# Shaping a nanobody against a VRR-NUC protein

The target is a VRR-NUC domain-containing protein from Caudoviricetes: MATVGRLTPGPRWILWSKKMTATNTKKTRRSEHVEQREFVSWFRKTFDGVRIFAIPNGEARSKSVGLRLAAEGVSKGVPDLFVPEWLWWCEMKQADGGTVSKEQKDWHEYLRWCGYNVSVCHGIEEAQEEARRLYAARHP

The starting binder is a nanobody: QVQLVESGGGLVQPGGRLRLSCAASGFTYEIYRQQWYRQSPGTERELVAAIGESGSYTDYGDSVKGRFTISRDNAKTTVYLEMNSLKPEDTATYYCSATDPDGTYWGRGTQVTVSS

The predicted pose of the binder on its target:
């Protein structure tokens, strides 16, 4: 059975013209954490009653803390956020960069194989768009 | 337009072999799971084999384990089902299926008949 294909998203967004400067080179973990925090706040307000929680596996930590957490079951590369009702794992990345590590790629493939939705979202706006898409798919 | 086109079905004697192909086209997003299902008249469609996006994960129905092998080409546009040691109970319509972020898509099916 054939389905109607989705329109391919194009670069239709209008970015700020050349306001980007040398300061753009100093994105940090806190910047990515800020985007994640704002996304989670927005998500909870937008989809009341739908639960979302974080897996804190991307934070800097000492070797001794890291070894203890690994022994307790923390796994490198698990996506940042999970929405159980939607079976949705969301990997948050900085808006203007961020690569998916080998460990993350392995986890993404494994989770998709298990039947979960897995998204890599560069910045809060992509995460919001993905959440709306998943919500719409569940409420046709 | 998303299309999945099966080929390679036919009539074969018990103990024989066949190779099914499924060519995928028209997908905008990466296909992260492809599978073969089969169905005989009066029965439910059952999973035969599945393969993940890199090929690292596979699964097989219990009745075909050890006899069937799922694989894909380097371009990841074609998925194969190698069927060995075929039995009359393998007679069915075989359907190719693929899953991407938008949903699960199905081919039209190809007939496999195992008979003396």
């Amino acid at each position: 059975m054939a389905t109607v294909g989705r329109l391919t998203p194009g670069p239709r967004w209008i970015l700020w013209s050349k306001k980007m400067t040398a300061t753009n080179t100093k994105k940090t973990r806190r910047s990515e954490h800020v985007e994640q925090r704002e996304f989670v706040s927005w998500f909870r307000k937008t989809f009341d009653g739908v639960r979302i929680f974080a897996i804190p596996n991307g934070e800097a930590r000492s070797k001794s803390v890291g070894l203890r957490l690994a022994a307790e079951g923390v796994s490198k590369g698990v996506p940042d956020l999970f929405v159980p009702e939607w079976l949705w794992w969301c990997e948050m990345k900085q808006a203007d960069g961020g690569t998916v590590s080998k460990e993350q790629k392995d986890w993404h493939e494994y989770l998709r194989w298990c039947g979960y939705n897995v998204s890599v979202c560069h910045g809060i706006e992509e995460a919001q768009e993905e959440a709306r898409r998943l919500y719409a798919a569940r409420h046709p | 337009q998303v299309q999945l086109v099966e080929s390679g079905g036919g009539l074969v004697q018990p103990g024989g072999r066949l190779r099914l192909s499924c060519a995928a086209s028209g997908f905008t997003y990466e296909i992260y799971r492809q599978q073969w299902y089969r169905q005989s008249p009066g029965t439910e469609r059952e999973l035969v084999a599945a393969i993940g996006e890199s090929g690292s994960y596979t699964d097989y129905g219990d009745s075909v384990k050890g006899r069937f092998t799922i694989s894909r080409d380097n371009a990841k546009t074609t998925v194969y089902l190698e069927m060995n040691s075929l039995k009359p109970e393998d007679t069915a319509t075989y359907y190719c299926s693929a899953t991407d972020p938008d949903g699960t898509y199905w081919g039209r099916g190809t007939q496999v008949t195992v008979s003396s």

The site is helical. The nanobody's CDR2 loop covers target E109, Y110 and W113, CDR1 meets target R112 and W113, and CDR3 reaches target R133. Numbering is sequential along each chain, with no antibody scheme.

All structures and binding outcomes here are computed, not measured. Each round makes its swaps on the running best, initially the starting nanobody.

## CDR2 and its CDR1 neighbour

Binder A50 rests against target W113, while binder I51 and S56 graze target W113 and E109, respectively. Does combining A50W, I51Y and S56R favour binding or disfavour it?

The prediction disfavours it, and no reliable pose emerges. Larger side chains may crowd the interface, though no single swap can be blamed.

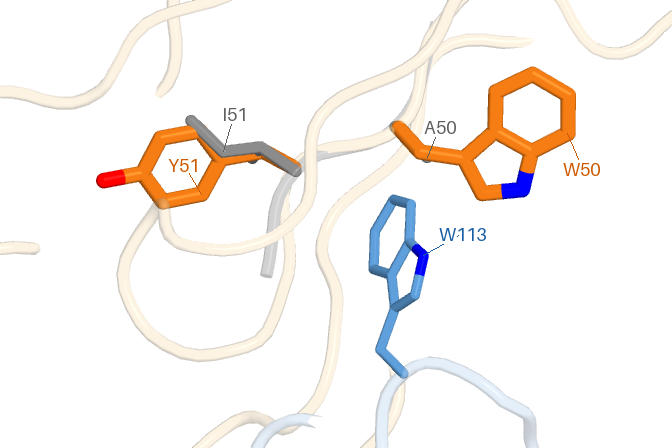
A50W and I51Y near target W113, overlaid on the earlier pose, with old side chains gray, new ones orange and target residues blue. Throughout, dashed lines are the polar contacts of just the one model drawn; the text goes by what most predictions agree on, which may be fewer bonds.

Binder Y32 lies against target R112, and binder A50 against target W113. Does Y32E with A50S reduce binding?

Yes, predicted binding drops. The variant cannot be placed with confidence, so there are no contacts to explain the loss.

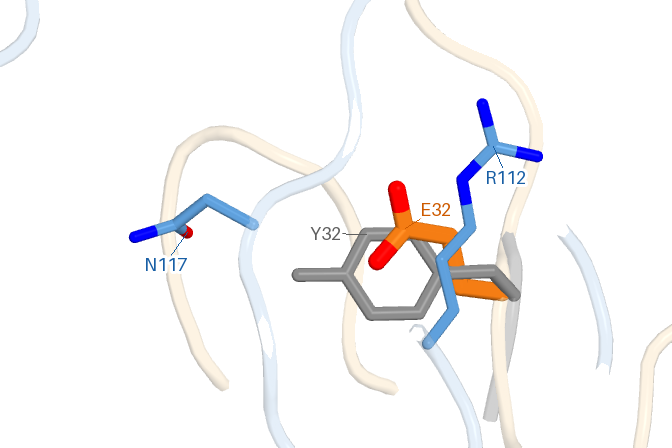
Y32E near target R112 and N117, overlaid on the earlier pose.

Binder G52 only brushes target E109 and W113, and binder S56 skims that same glutamate. What verdict would you give G52S with S56K?

Favourable: predicted binding rises sharply, and this becomes the running best. Binder S52 hydrogen-bonds to target E109 and nestles against it and W113, while binder K56 forms a salt bridge with target D106. A hydroxyl and a positive charge plausibly suit this acidic patch, though their contributions cannot be separated.

The pose shifts, too. Binder E53 trades its packing against target E109 and its salt bridge to target R112 for a backbone hydrogen bond with E109. Binder R33 loses its hydrogen bond to the backbone of target W113.

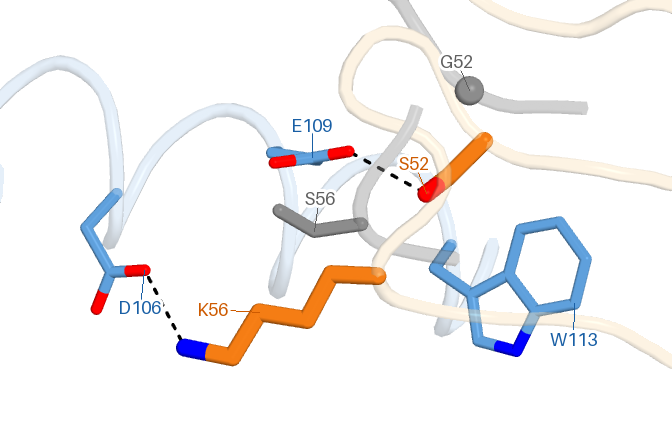
G52S and S56K with target D106, E109 and W113.

## Around target R112, W113 and R133

Binder Y32 leans on target R112, and binder D59 on target W113. Would you expect a Y32F, D59Y variant to bind less well than the running best?

No, comparable binding is expected, and the swaps are not kept. The pose shifts, but both positions retain their partners, suggesting that neither the tyrosine hydroxyl nor the aspartate charge is essential here.

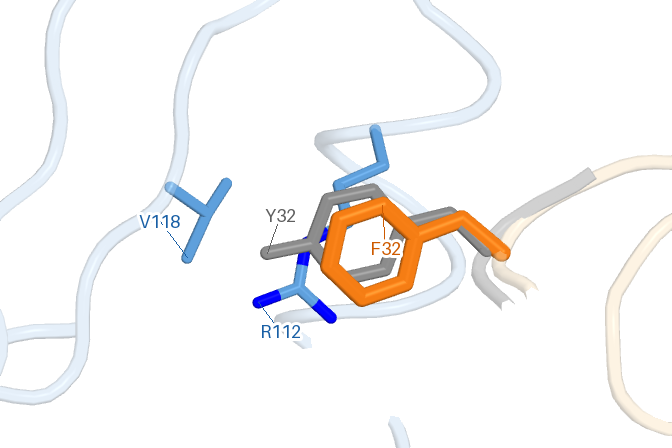
Y32F with target R112 and V118.

Binder Y29 has no steady contact, S52 hydrogen-bonds to target E109, and binder P101 now just grazes target R133. Is the trio Y29E, S52A and P101Y harmful or helpful to the complex?

Harmful, as modelled. In a different pose, binder Y101 lies against target W16, S17 and K18 and hydrogen-bonds to R133, while binder E29 finds no partner. Binder A52 keeps its packing but lacks the hydroxyl for target E109, a loss that may outweigh the new contacts.

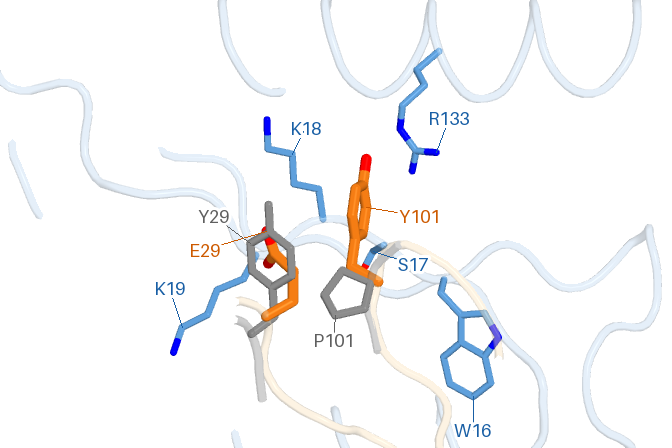
P101Y and Y29E with target W16, S17, K18 and R133, the old binder overlaid on the new pose.

Binder Y57 spans target E109, Y110 and W113, and binder D59 also touches that tryptophan. Does Y57W with D59Y favour binding or disfavour it?

It disfavours predicted binding. The pose shifts with the same partners retained, so the contacts offer little explanation. Since D59Y is tolerated alongside Y32F, suspicion falls on the bulkier binder W57.

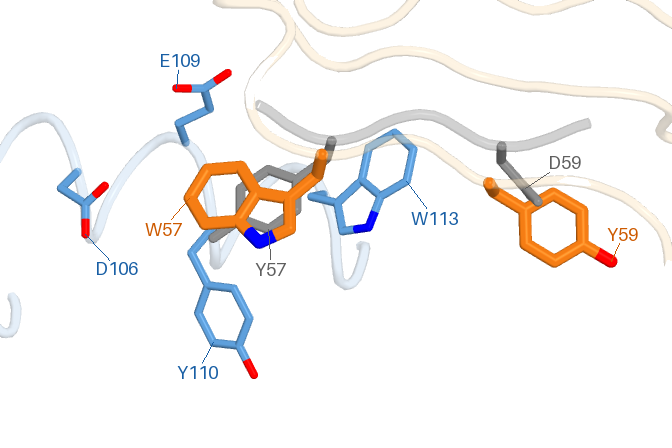
Y57W and D59Y with target D106, E109, Y110 and W113.

Binder Y32 meets target R112, while binder R33 and Y57 both contact target W113. Do Y32F, R33G and Y57W together reduce binding?

Yes, computed binding falls. The nanobody adopts a different pose, where both aromatic positions keep their partners but G33 has no steady contact. Losing the arginine's packing may hurt, as may the larger ring at 57.

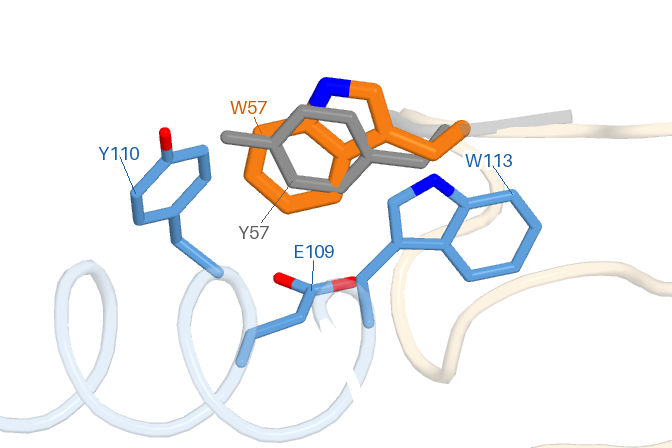
Y57W with target E109, Y110 and W113.

Binder Y32 sits against target R112, binder P101 hardly reaches target R133, and binder D102 has no stable partner. What verdict would you give Y32E, P101R and D102Y?

Favourable: predicted binding goes up, and all three join the running best. Binder E32 keeps the packing and adds a salt bridge to target R112. Binder R101 pairs with target E130 and makes a backbone hydrogen bond with target R133, against which binder Y102 now rests. Together, these gains seem to outweigh placing R101 near the similarly positive R133.

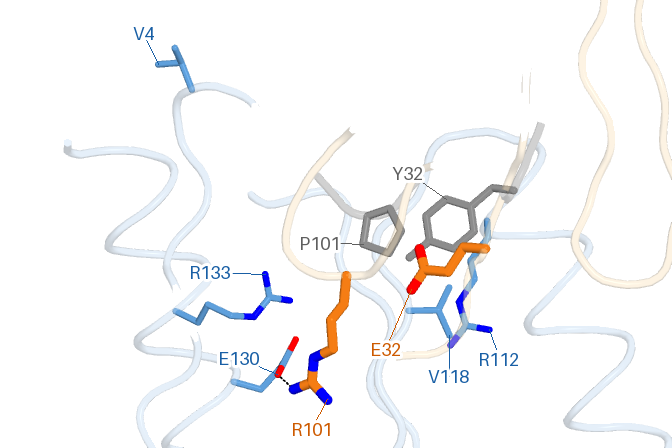
P101R and Y32E with target R112, E130 and R133.

## The face over target E109 and W113

Binder S54 hydrogen-bonds to target E109 through both backbone and side chain, and binder Y57 covers target E109, Y110 and W113. Would you expect S54K with Y57F to bind less well than the running best?

Yes, weaker binding is expected. Binder K54 loses the side-chain bond, while F57 keeps its partners. In the shifted pose, backbone bonds to target E109 appear at binder G55 and K56 and vanish at E53, which regains its salt bridge to target R112. These gains may not repay the loss of one or both hydroxyls.

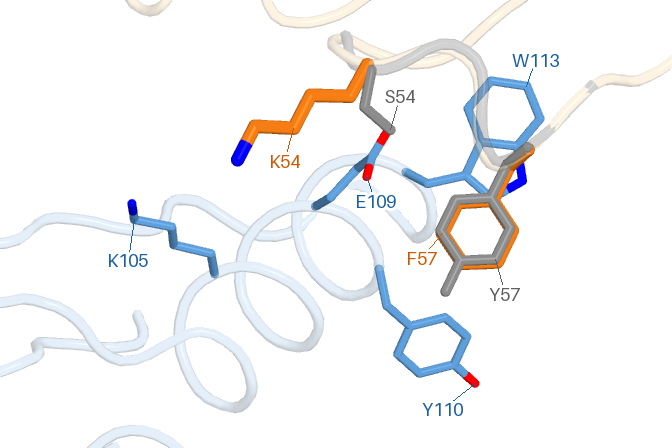
Y57F and S54K with target K105, E109, Y110 and W113, the old binder overlaid on the new pose.

Binder Y57 and D59 share target W113, with the tyrosine also reaching target E109 and Y110. Is Y57L with D59M harmful or helpful?

Harmful, by prediction. Both new side chains touch target W113, but L57 misses the tyrosine's other partners, and binder R33 loses its packing. Leucine probably cannot cover the helix as a broad ring does.

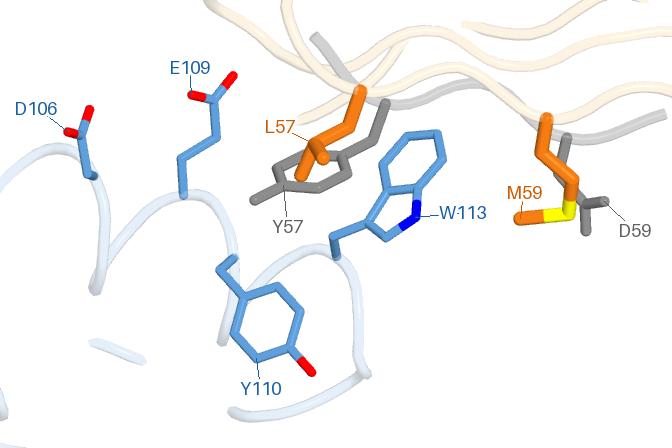
Y57L and D59M with target D106, E109, Y110 and W113.

Binder A50 touches target W113, binder G55 skims target E109, and binder G103 has no steady contact. Do A50V, G55N and G103E favour binding or disfavour it?

They disfavour it in the prediction. Contacts at these positions hardly change, but binder R33 comes away from target W113. The branched valine may disturb the fit around that ring.

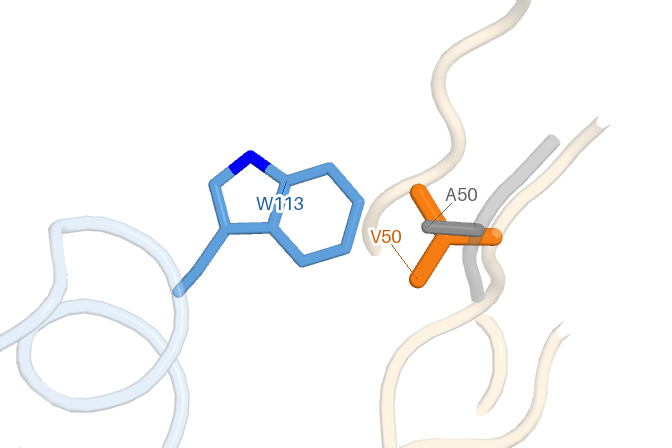
A50V with target W113.

Binder S52 hydrogen-bonds to target E109, binder T58 brushes target W113, and binder Y102 rests on target R133. Do S52I, T58V and Y102Q reduce binding?

Yes, predicted binding falls steeply, leaving no trustworthy pose. Isoleucine adds bulk without serine's hydroxyl, and glutamine lacks tyrosine's ring. Either could matter, and T58V cannot be cleared.

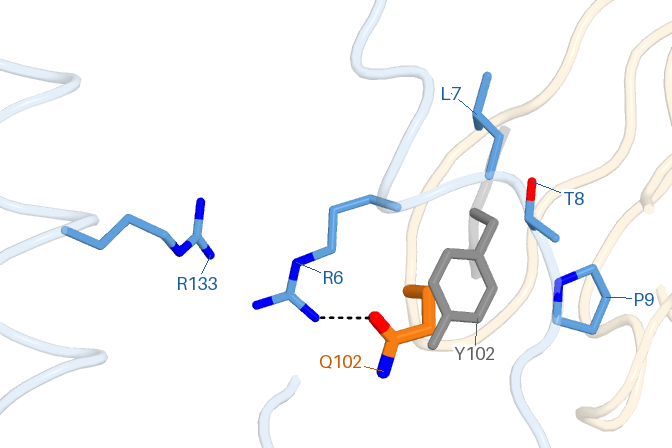
Y102Q with target R6, L7, T8, P9 and R133.

## CDR1 and target R112

Binder E30 makes no lasting contact with the target. What verdict would you give E30L?

Favourable: computed binding rises, and L30 enters the running best. The leucine settles against target R112, probably using the hydrocarbon stretch of the arginine's side chain. This lone swap earns the credit, even though binder E53 now sits near the similarly negative target E109.

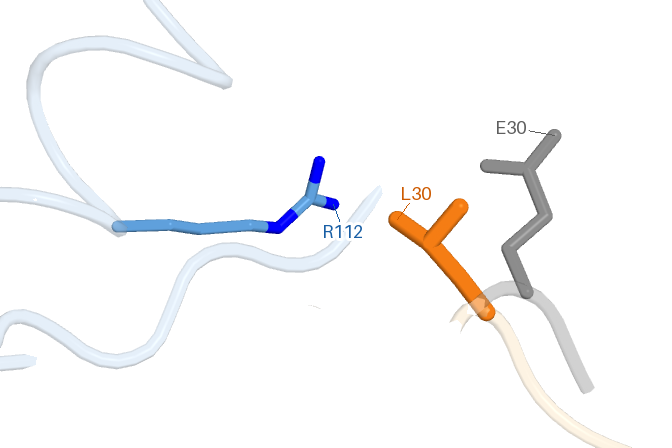
E30L with target R112.

Binder E32 both lies against target R112 and forms a salt bridge with it. Would you expect E32L to bind less well than the running best?

Yes, weaker binding is anticipated. Binder L32 still touches the arginine but cannot pair with its charge, and binder L30 loses its contact. The salt bridge likely helps directly and may also hold target R112 within reach of L30.

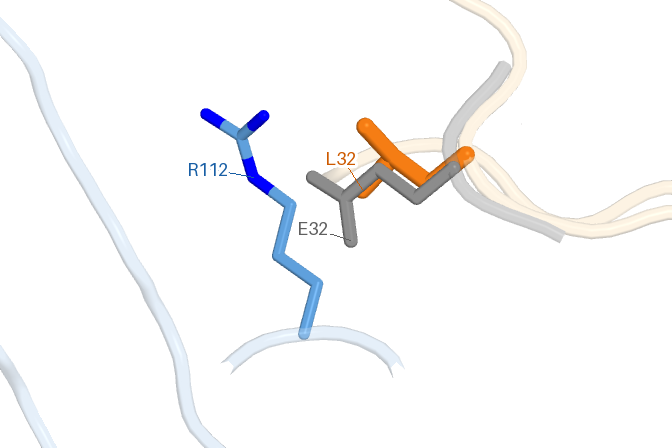
E32L with target R112.

## CDR2 along the helix

Binder E53 makes a backbone hydrogen bond with target E109 despite their like charges, and binder Y57 lies across target E109, Y110 and W113. Is E53T with Y57K harmful or helpful?

Very harmful, according to the prediction, and no dependable pose remains. Losing the aromatic ring may cost more than easing the repulsion gains, but neither swap is tested alone.

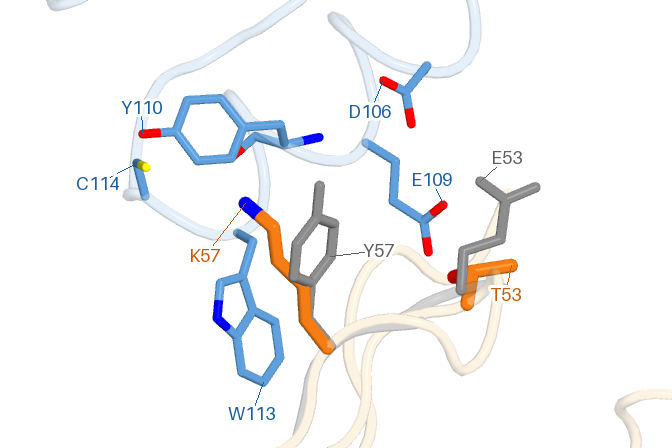
Y57K and E53T near target E109, Y110 and W113, overlaid on the earlier pose.

## The whole interface

The overall best carries E30L, Y32E, G52S, S56K, P101R and D102Y: QVQLVESGGGLVQPGGRLRLSCAASGFTYLIERQQWYRQSPGTERELVAAISESGKYTDYGDSVKGRFTISRDNAKTTVYLEMNSLKPEDTATYYCSATDRYGTYWGRGTQVTVSS

It is predicted to bind far better than the start, with moderate confidence in the modelled interface.

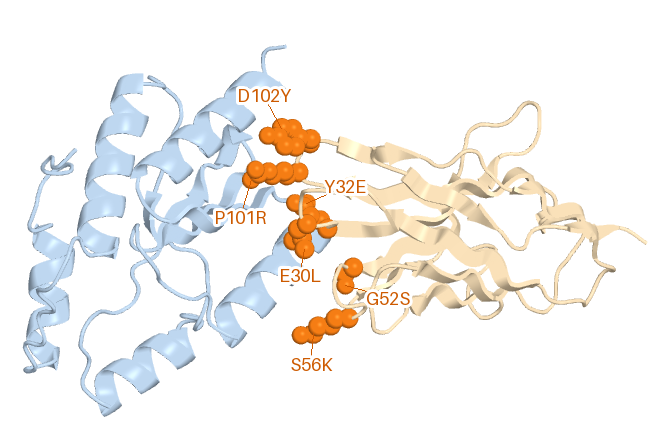
The final complex, with the target pale blue, the binder pale orange and side chains that differ from the start as orange spheres.

So what does this target want? In CDR2, the predictions favour small hydrogen-bonding serines at 52 and 54 for target E109, lysine at 56 for target D106, and tyrosine at 57 across target E109, Y110 and W113. Binder R33, A50 and D59 also line that tryptophan.

At target R112, they favour nonpolar packing from binder 30 beside a negative charge at 32. In CDR3, they favour arginine at 101 for target E130 and tyrosine at 102 for target R133, though these gains come only as part of a group.

The predictions argue against replacing binder E32 with leucine. More tentatively, since these swaps come in combinations, they discourage enlarging binder A50, stripping the side chain from R33, removing the hydroxyls of S52 or S54, and replacing Y57, even with another aromatic residue.